# Mutating a nanobody against a phage P1-related protein

The surface that this nanobody covered was a patchwork of helices and loops, with exposed leucines, phenylalanines and a proline set among polar and charged side chains. It belonged to a phage P1-related protein from Bacillota, and the sequence used may be only one domain of that protein. All structures and binding outcomes described here came from computation, and none was measured.

Target sequence: MCKCPKLEKIVELNDYNGNFEKYNDYLYEIFLRDLYNNKLYYNNKSIALRRYPEFNGKQDAFYHLTCKFFENNSDERLPDLRRCERLHWIKPGIETNHIAECGKKCFFIYEKNIRGKNKVHMLNVEDRYLIVLEERKDYYLLSTAFYIDNDKTLERKMKDYNRYVNS

Starting nanobody (VHH): QVQLVESGGRLVQTGGSLRLSCAASGDTDSIAFVGWFRQAPGKEREFVAAIYWIDGRTYYADSVAGRFTISRDNAKNTVALQMNSLKPEDTAIYYCAAELKRDIYRGYQYWGQGTQVTVSS

Backbone model:
Amino acid sequence: MCKCPKLEKIVELNDYNGNFEKYNDYLYEIFLRDLYNNKLYYNNKSIALRRYPEFNGKQDAFYHLTCKFFENNSDERLPDLRRCERLHWIKPGIETNHIAECGKKCFFIYEKNIRGKNKVHMLNVEDRYLIVLEERKDYYLLSTAFYIDNDKTLERKMKDYNRYVNS
Amino acid sequence: QVQLVESGGRLVQTGGSLRLSCAASGDTDSIAFVGWFRQAPGKEREFVAAIYWIDGRTYYADSVAGRFTISRDNAKNTVALQMNSLKPEDTAIYYCAAELKRDIYRGYQYWGQGTQVTVSS
């Protein structure tokens, strides 16, 4: 398995000396630079992000891309550091012509209809990273992007890809 | 409110090992991070290690990575710092600190009083 050269080193909390406040400022700067204040395209359609509801003056998409609900029923949405560490992977993951620029198929791209919505899945197996876009009439919505830490989940995604390309 | 008490600091020889402990009490269900910081005389306080209470992931400063291990006792409200291959440069007062879920975007708000670690040649 070849690692994608466009997926640069993860940026961790320890790169900000354990200071989550400064780390979160960096994350928001990347979100604005790469995703919110920069137009990305897939299949000649723009990629939009959810703005509302806002929290602490930041867009809903920012929290969706950096946080999750942990399975503890008493907890609210909290930072998912694996998402945070890879936030800068979303732009190069989507916009690079990987075959031309990386010399290999870095992402397995497949579509799956889920409750009447077409979802584009962009799966990097080596780094266990998944980007999901939801197709709309005139644009895509960046639905989620995350690290796959469960082997069964990764196997299921690869089966979905194989099913898609053989249909 | 959270109270933190460090223990285990002492004099050790270069190359030796030492285990520090941090006991947390009070509103411990609200903890998001517990970290270890250290301060040598005449220097600024620096990050050593942290554990994210929510998923158990650990983070280390480059200067201690591979030598120190932070861990949580799952049944207790204690956090340990196992320090191996100690160097004179590790000499400092070591502080335990906590950050609560509601304060996760504001940094560490609760600090222990510190425990002295001295590494001699």
């Amino acid at each position: 398995m070849c690692k994608c050269p466009k997926l640069e080193k993860i940026v961790e909390l320890n790169d900000y000396n354990g200071n989550f406040e400064k780390y979160n400022d960096y994350l928001y700067e990347i979100f604005l630079r790469d995703l919110y204040n920069n137009k990305l395209y897939y299949n000649n359609k723009s990629i939009a992000l959810r703005r509302y509801p806002e929290f602490n003056g930041k867009q809903d998409a920012f929290y969706h891309l950096t946080c999750k609900f942990f399975e503890n029923n008493s907890d609210e949405r909290l930072p998912d550091l694996r998402r945070c560490e890879r936030l800068h992977w979303i732009k190069p993951g989507i916009e690079t012509n990987h075959i031309a620029e990386c010399g290999k198929k870095c992402f397995f791209i497949y579509e799956k209809n889920i409750r009447g919505k077409n979802k584009v899945h962009m799966l990097n197996v080596e780094d266990r990273y998944l980007i999901v876009l939801e197709e709309r009439k005139d644009y895509y919505l960046l639905s989620t992007a995350f690290y796959i830490d469960n082997d069964k989940t990764l196997e299921r995604k690869m089966k979905d890809y194989n099913r898609y390309v053989n249909s | 409110q959270v109270q933190l008490v460090e223990s285990g600091g002492r004099l050790v020889q270069t190359g030796g090992s030492l285990r520090l402990s941090c006991a947390a009490s009070g509103d411990t269900d609200s903890i998001a991070f517990v970290g270890w910081f250290r301060q040598a005389p005449g220097k600024e306080r620096e990050f050593v290690a942290a554990i994210y209470w929510i998923d158990g992931r650990t983070y280390y400063a480059d200067s201690v990575a591979g030598r120190f291990t932070i861990s949580r006792d799952n049944a207790k409200n204690t956090v340990a710092l196992q320090m191996n291959s100690l160097k004179p440069e590790d000499t400092a007062i070591y502080y335990c600190a906590a950050e609560l879920k509601r304060d996760i975007y504001r940094g560490y708000q609760y600090w222990g009083q510190g425990t002295q670690v001295t590494v001699s040649s």

Residues are numbered sequentially along each chain, without an antibody numbering scheme.

In the starting model, the binder's F33 in CDR1 rested on target L13, F20 and L81. From CDR2, Y52 hydrogen-bonded to the backbone of target P79, I54 lay against target F70 and L78, and Y59 covered target L13 and L81. Binder R57 formed a salt bridge with target E85 but also sat near the positive target R82. In CDR3, K101 touched target L78, while I104 and Y105 both met target F20. Framework residue F47 lay over target N14, N17 and G18.

Each trial mutated the working design, meaning the best one so far, and was compared with it. Mutations always refer to the nanobody.

## Trial 1: F33R + Y59N

Two aromatic residues became polar. F33 in CDR1 had touched target L13, F20 and L81, and Y59 in CDR2 had shared the two leucines.

The calculation strongly disfavored the pair, and the starting design was kept. No reliable binding pose emerged. Removing both rings from a hydrophobic patch, and offering it a charge instead, was probably costly, although the blame could not be divided.

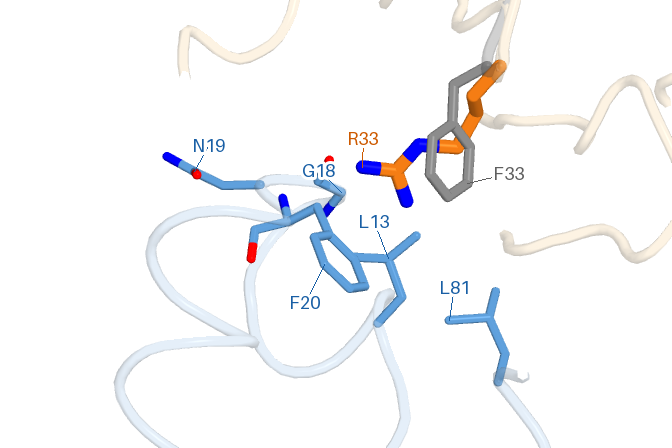
F33R overlaid on the earlier pose near target L13, F20 and L81, with the old side chain gray, the new one orange and target residues blue. The close-ups each come from a single predicted structure, whose polar contacts are dashed; the text counts only contacts that most of the models share.

## Trial 2: Q109R

This mutation put a positive charge in CDR3, where Q109 had made no lasting contact with the target.

The variant was superior by the score and became the working design. R109 made no lasting contact either, but binder K101 gained a hydrogen bond to target N73. An indirect effect on the loop was possible, though the contacts did not establish one.

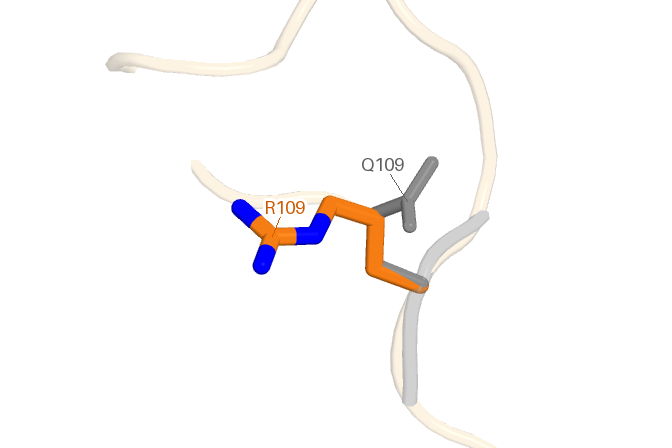
Q109R, with no target residue near enough to be drawn.

## Trial 3: Y52L + Y59K

Two CDR2 tyrosines were replaced. Y52 had lain against target P79 and L81 and hydrogen-bonded to the P79 backbone. Y59 had covered target L13 and L81 and, in the current model, hydrogen-bonded to target E85.

This pair was far inferior by the score and was discarded, with no dependable pose to inspect. Leucine could not supply the hydroxyl of Y52, and lysine, though opposite in charge to target E85, was probably a poor cover for two leucines.

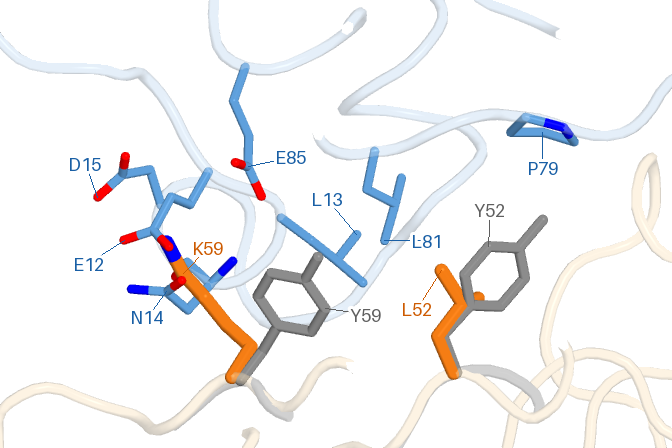
Y52L + Y59K overlaid on the earlier pose, with target L13, P79, L81 and E85.

## Trial 4: R106F

R106 in CDR3, which had only grazed target E21, was changed to phenylalanine.

The calculation disfavored this heavily and could not place the binder with confidence, so R106 stayed. So faint a contact did not explain so large a loss. Arginine may have offered a longer-range attraction to the glutamate or supported the shape of CDR3.

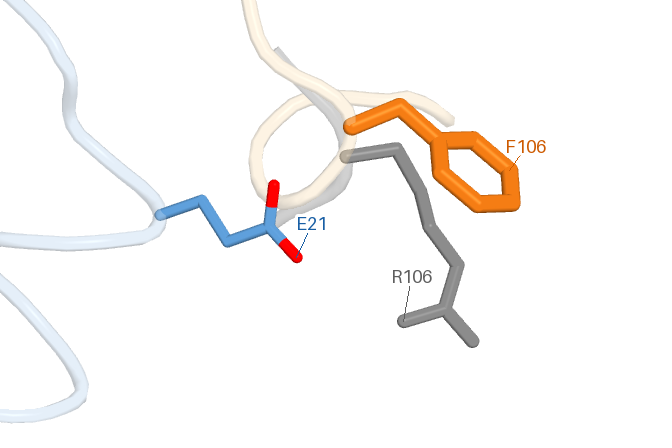
R106F overlaid on the earlier pose beside target E21.

## Trial 5: Y52F + E99N

Y52F removed the CDR2 hydroxyl that had bonded to the backbone of target P79. E99N removed a negative charge from a CDR3 residue that had just brushed target F20.

The modelled interface deteriorated, and neither mutation was kept. F52 still lay against target P79 and L81 but lacked the hydrogen bond, and N99 had no steady partner. Binder I54 and K101 lost their contacts with target N73, while binder R57 came near another positive residue, target R86. The missing hydroxyl was a plausible cause, though it was not tested alone.

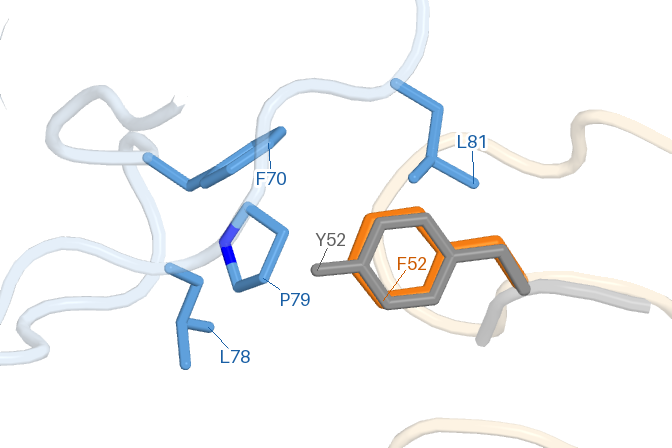
Y52F with target F70, L78, P79 and L81.

## Trial 6: I54F + D55L

Both mutations added hydrophobic bulk to CDR2. I54 had nestled among target F70, N72, N73 and L78, with a backbone hydrogen bond to N72. D55 had only skimmed target F70.

By the score the variant was greatly inferior, and it was dropped. Its pose was too uncertain to interpret. A ring may have crowded the space that isoleucine filled, or the loop may have depended on its aspartate.

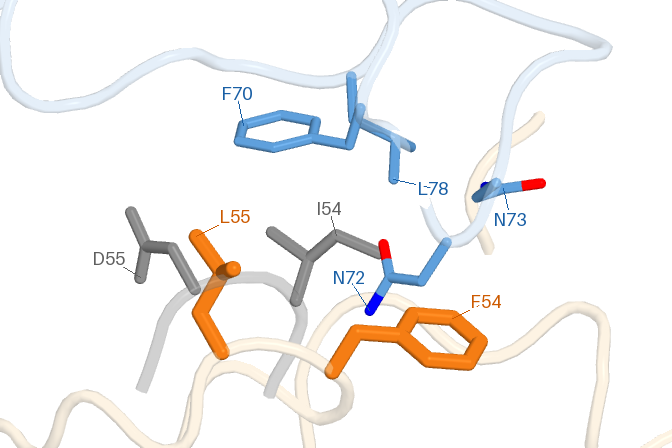
I54F + D55L with target F70, N72, N73 and L78.

## Trial 7: K101R + I104L

These were conservative exchanges in CDR3. K101 had hydrogen-bonded to target N73 and leaned on target L78, while I104 had touched target F20 and P79.

The score was essentially unchanged, so the working design stood. R101 kept L78 and traded the hydrogen bond for a salt bridge with target E76. L104 preserved both isoleucine contacts, and binder I54 lost touch with target N73. Similar chemistry apparently did a similar job, and the new salt bridge brought no net gain.

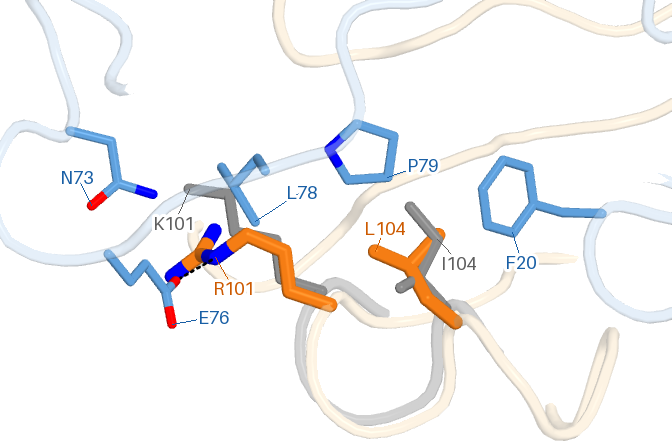
K101R + I104L with target F20, N73, E76, L78 and P79.

## Trial 8: R57Y + K101Y

Two positive residues became tyrosines. R57 in CDR2 had pressed against the like-charged target R82, and K101 in CDR3 had contacted target N73 and L78.

The pair was strongly disfavored by the calculation and was set aside without yielding a trustworthy pose. Relieving charge repulsion at position 57 was not sufficient in this combination. Tyrosine may have fitted badly at position 101, where a long, flexible cation had served.

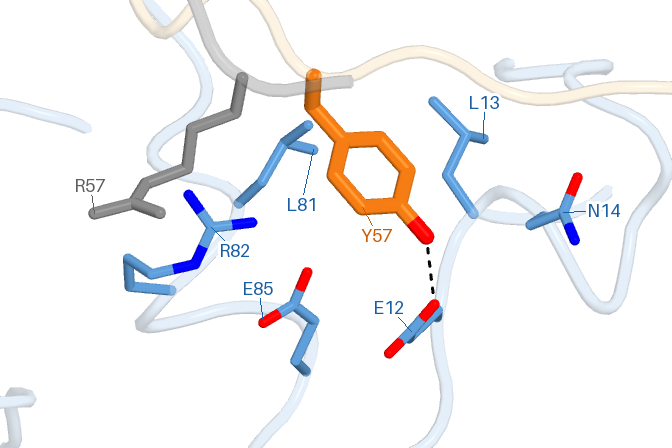
R57Y with target E12, L13, N14, L81, R82 and E85.

## Trial 9: I54L + R57K

Both CDR2 residues kept their chemical class. I54 had contacted target F70, N72, N73 and L78, and R57 had lain against target R82.

The modelled interface deteriorated sharply, and the pair was rejected. L54 held on to F70 and L78 but lost both asparagines, including the backbone hydrogen bond to N72. Binder K101 also lost its bond to target N73, and K57 still placed a positive charge beside target R82. Isoleucine's branching close to the backbone may have helped seat the loop, although the lysine could also have contributed.

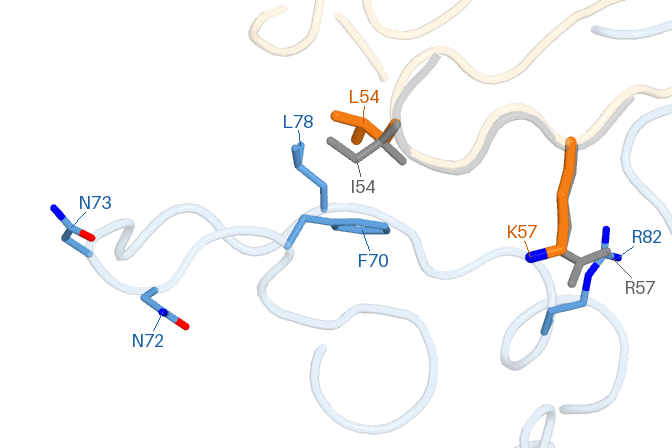
I54L + R57K with target F70, N72, N73, L78 and R82.

## Trial 10: R57Y + Y59S

This pair placed a tyrosine at CDR2 position 57 and removed the one at 59. R57 had faced target R82, while Y59 had covered target L13 and L81 and bonded to target E85.

The calculation favored the pair, and both mutations entered the working design. Y57 took over L13 and L81 and hydrogen-bonded to target E12 and the backbone of target N14. The small S59 settled against N14. Binder D55 gained a salt bridge with target R82, while binder F33 let go of L81 and binder F47 of N14.

The mutations probably cooperated, with serine making room for the relocated ring and the loss of arginine freeing target R82 to pair with an acid. That reading fitted trial 8, where Y59 was still in the way, and trials 1 and 3, where its ring went unreplaced.

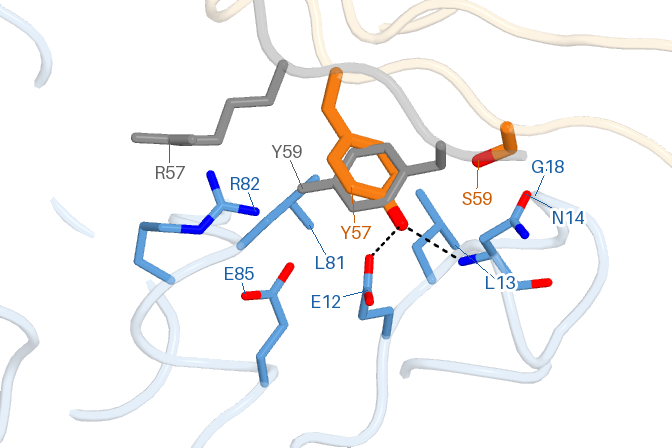
R57Y + Y59S with target E12, L13, N14, L81, R82 and E85.

## Trial 11: I104V + Y105K

In CDR3, I104 was shortened and Y105 became a cation. I104 had touched target F20 and P79, and Y105 had spread across target F20, N24 and Y63.

The result was markedly inferior by the score and was not retained. V104 reached only F20, and K105 barely met target E21 and N56. Despite some added packing elsewhere, binder D55 lost its salt bridge and binder Y57 its hydrogen bonds. Thinning the hydrophobic cover around target F20 seemed to unsettle the wider interface.

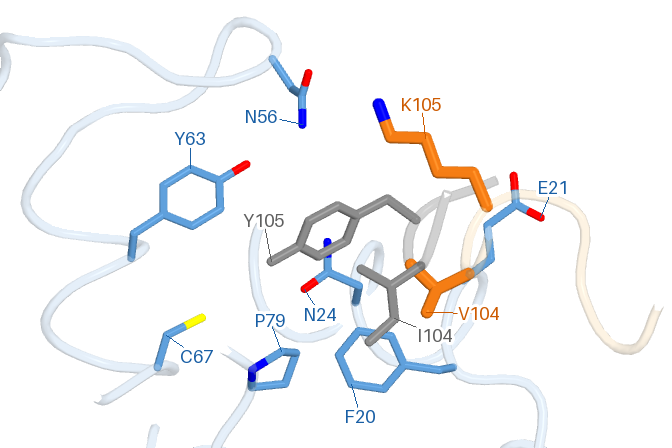
I104V + Y105K with target F20, E21, N24, Y63 and P79.

## Trial 12: D29F + E99I

Two acidic residues became hydrophobic, D29 in CDR1 and E99 in CDR3. Neither had a persistent target contact in the working design.

The modelled interface improved, and both mutations were carried forward. F29 and I99 also stayed clear of the target, so contacts did not explain the gain. Better packing within the nanobody was one possibility. Charge removal alone was a less certain explanation, since E99N had been part of a disfavored pair.

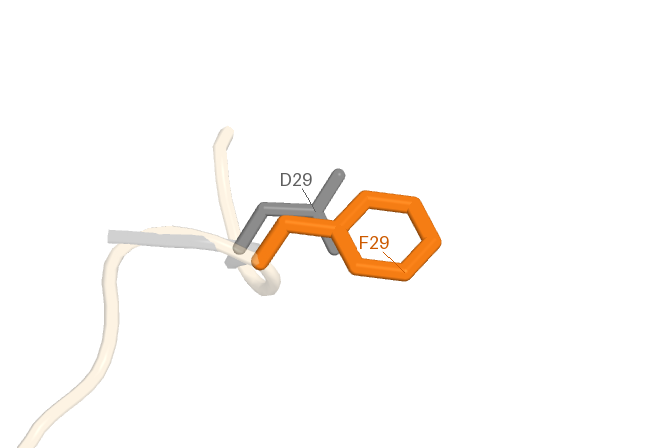
D29F, with no target residue within drawing range.

## Trial 13: Y52L + Y108F

Y52 in CDR2 had held target P79 and L81, including the backbone hydrogen bond to P79. Y108 in CDR3, which here lost its hydroxyl, had only a glancing contact with target G18.

The calculation disfavored the variant by a wide margin, and both tyrosines stayed. The pose shifted, leaving L52 against target F70, while F108 still grazed G18. Binder F33 and F47 picked up contacts, but F33 and Y57 both lost target L13. Along with trials 3 and 5, this suggested that Y52 helped fix the binder's position.

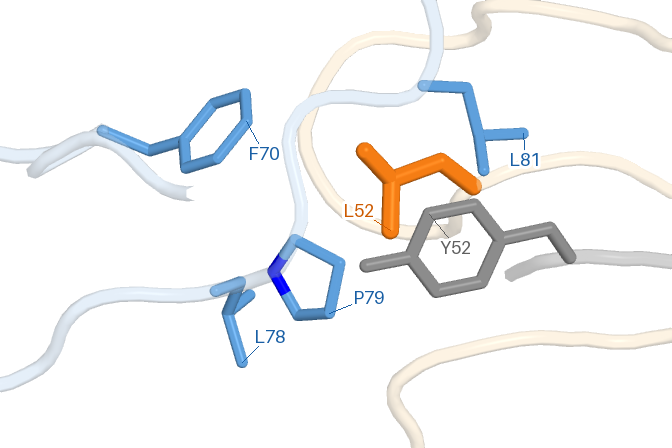
Y52L with target F70, L78, P79 and L81.

## Trial 14: D55L

This single CDR2 mutation replaced the aspartate that had formed a salt bridge with target R82.

The modelled interface deteriorated severely, so D55 was retained. L55 found target F70 and L81, but the salt bridge was gone, as was the bond from binder K101 to target N73. New hydrophobic contact apparently could not replace the aspartate. Because D55L also featured in trial 6, before the salt bridge had formed, D55 may have supported the loop's shape as well.

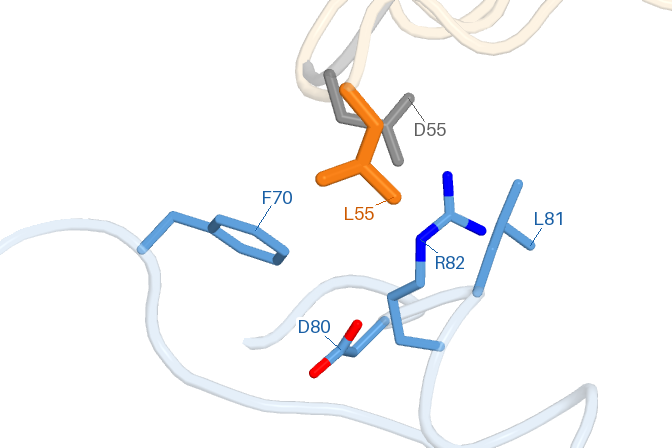
D55L with target F70, D80, L81 and R82.

## Trial 15: Y105L + R106Y

Y105 in CDR3 had by now contacted target F20, N24, F55, Y63 and P79. Its neighbor R106 had lightly touched target E21.

The pair proved inferior by the score and was not adopted. L105 kept only F20 and N24, and Y106 remained at the fringe of E21. Leucine probably lacked the reach of the ring. The loss was milder than with R106F alone, so an aromatic residue at 106 did not carry a fixed penalty.

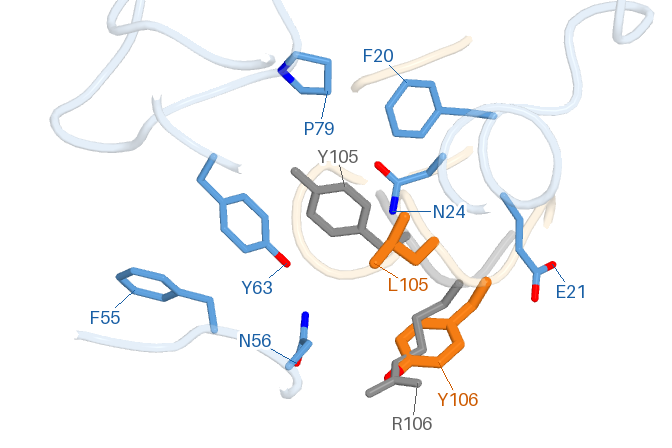
Y105L + R106Y with target F20, E21, N24, F55, Y63 and P79.

## Trial 16: F33L

F33 in CDR1, which had rested on target L13 and F20, became a smaller hydrophobic residue.

The calculation disfavored the change, and phenylalanine remained. L33 hardly reached L13 and lost F20. Binder Y57 left target E12 and L13 and bonded to target E85, while binder D55 lost its salt bridge and approached the like-charged target D80. The ring probably both filled this site and kept CDR2 aligned.

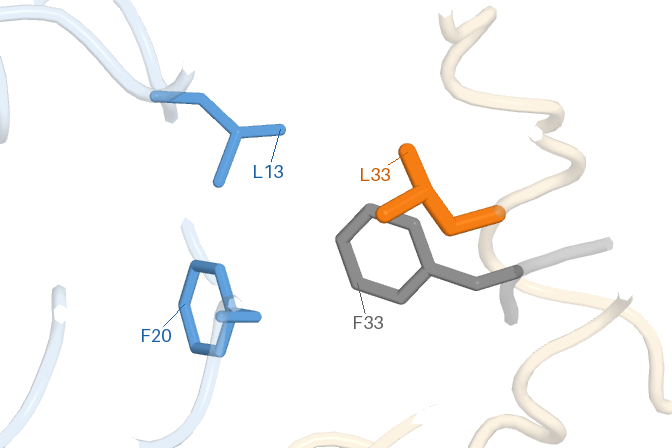
F33L with target L13 and F20.

## The final design

The best design was the one reached in trial 12, carrying D29F + R57Y + Y59S + E99I + Q109R. It was far superior to the start by the score, and its interface was predicted with confidence.

Final nanobody: QVQLVESGGRLVQTGGSLRLSCAASGDTFSIAFVGWFRQAPGKEREFVAAIYWIDGYTSYADSVAGRFTISRDNAKNTVALQMNSLKPEDTAIYYCAAILKRDIYRGYRYWGQGTQVTVSS

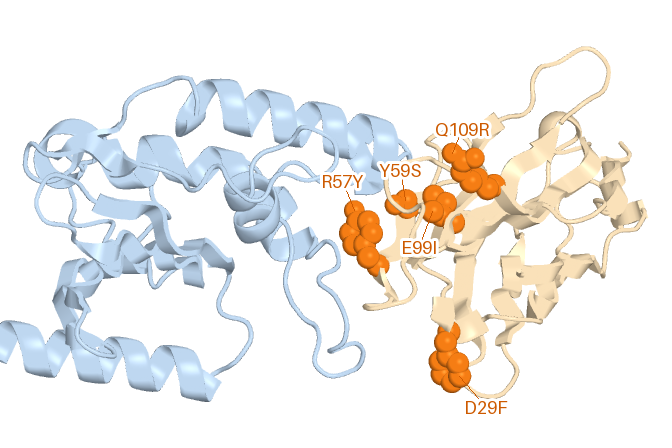
The final complex, with the target pale blue, the binder pale orange and the side chains that differ from the start shown as orange spheres.

## What this target wants from a binder

The predictions favored aromatic cover for the hydrophobic patch: binder F33 on target L13 and F20, Y57 on target L13 and L81, and Y105 across target F20, F55, Y63 and P79. Y57 was favored together with a small serine at 59. Binder position 52 appeared to need tyrosine, whose ring and hydroxyl both engaged target P79.

Around that core, the calculations preferred isoleucine at binder position 54, against target F70 and L78, and aspartate at 55, facing target R82. They tolerated lysine or arginine at 101 and isoleucine or leucine at 104, and supported keeping R106. R109 and the F29 and I99 pair were favored without steady target contacts, for reasons that remained unclear.

The predictions argued against leaving a positive charge beside target R82, replacing the central rings with leucine or charged residues, and trading D55 for hydrophobic bulk.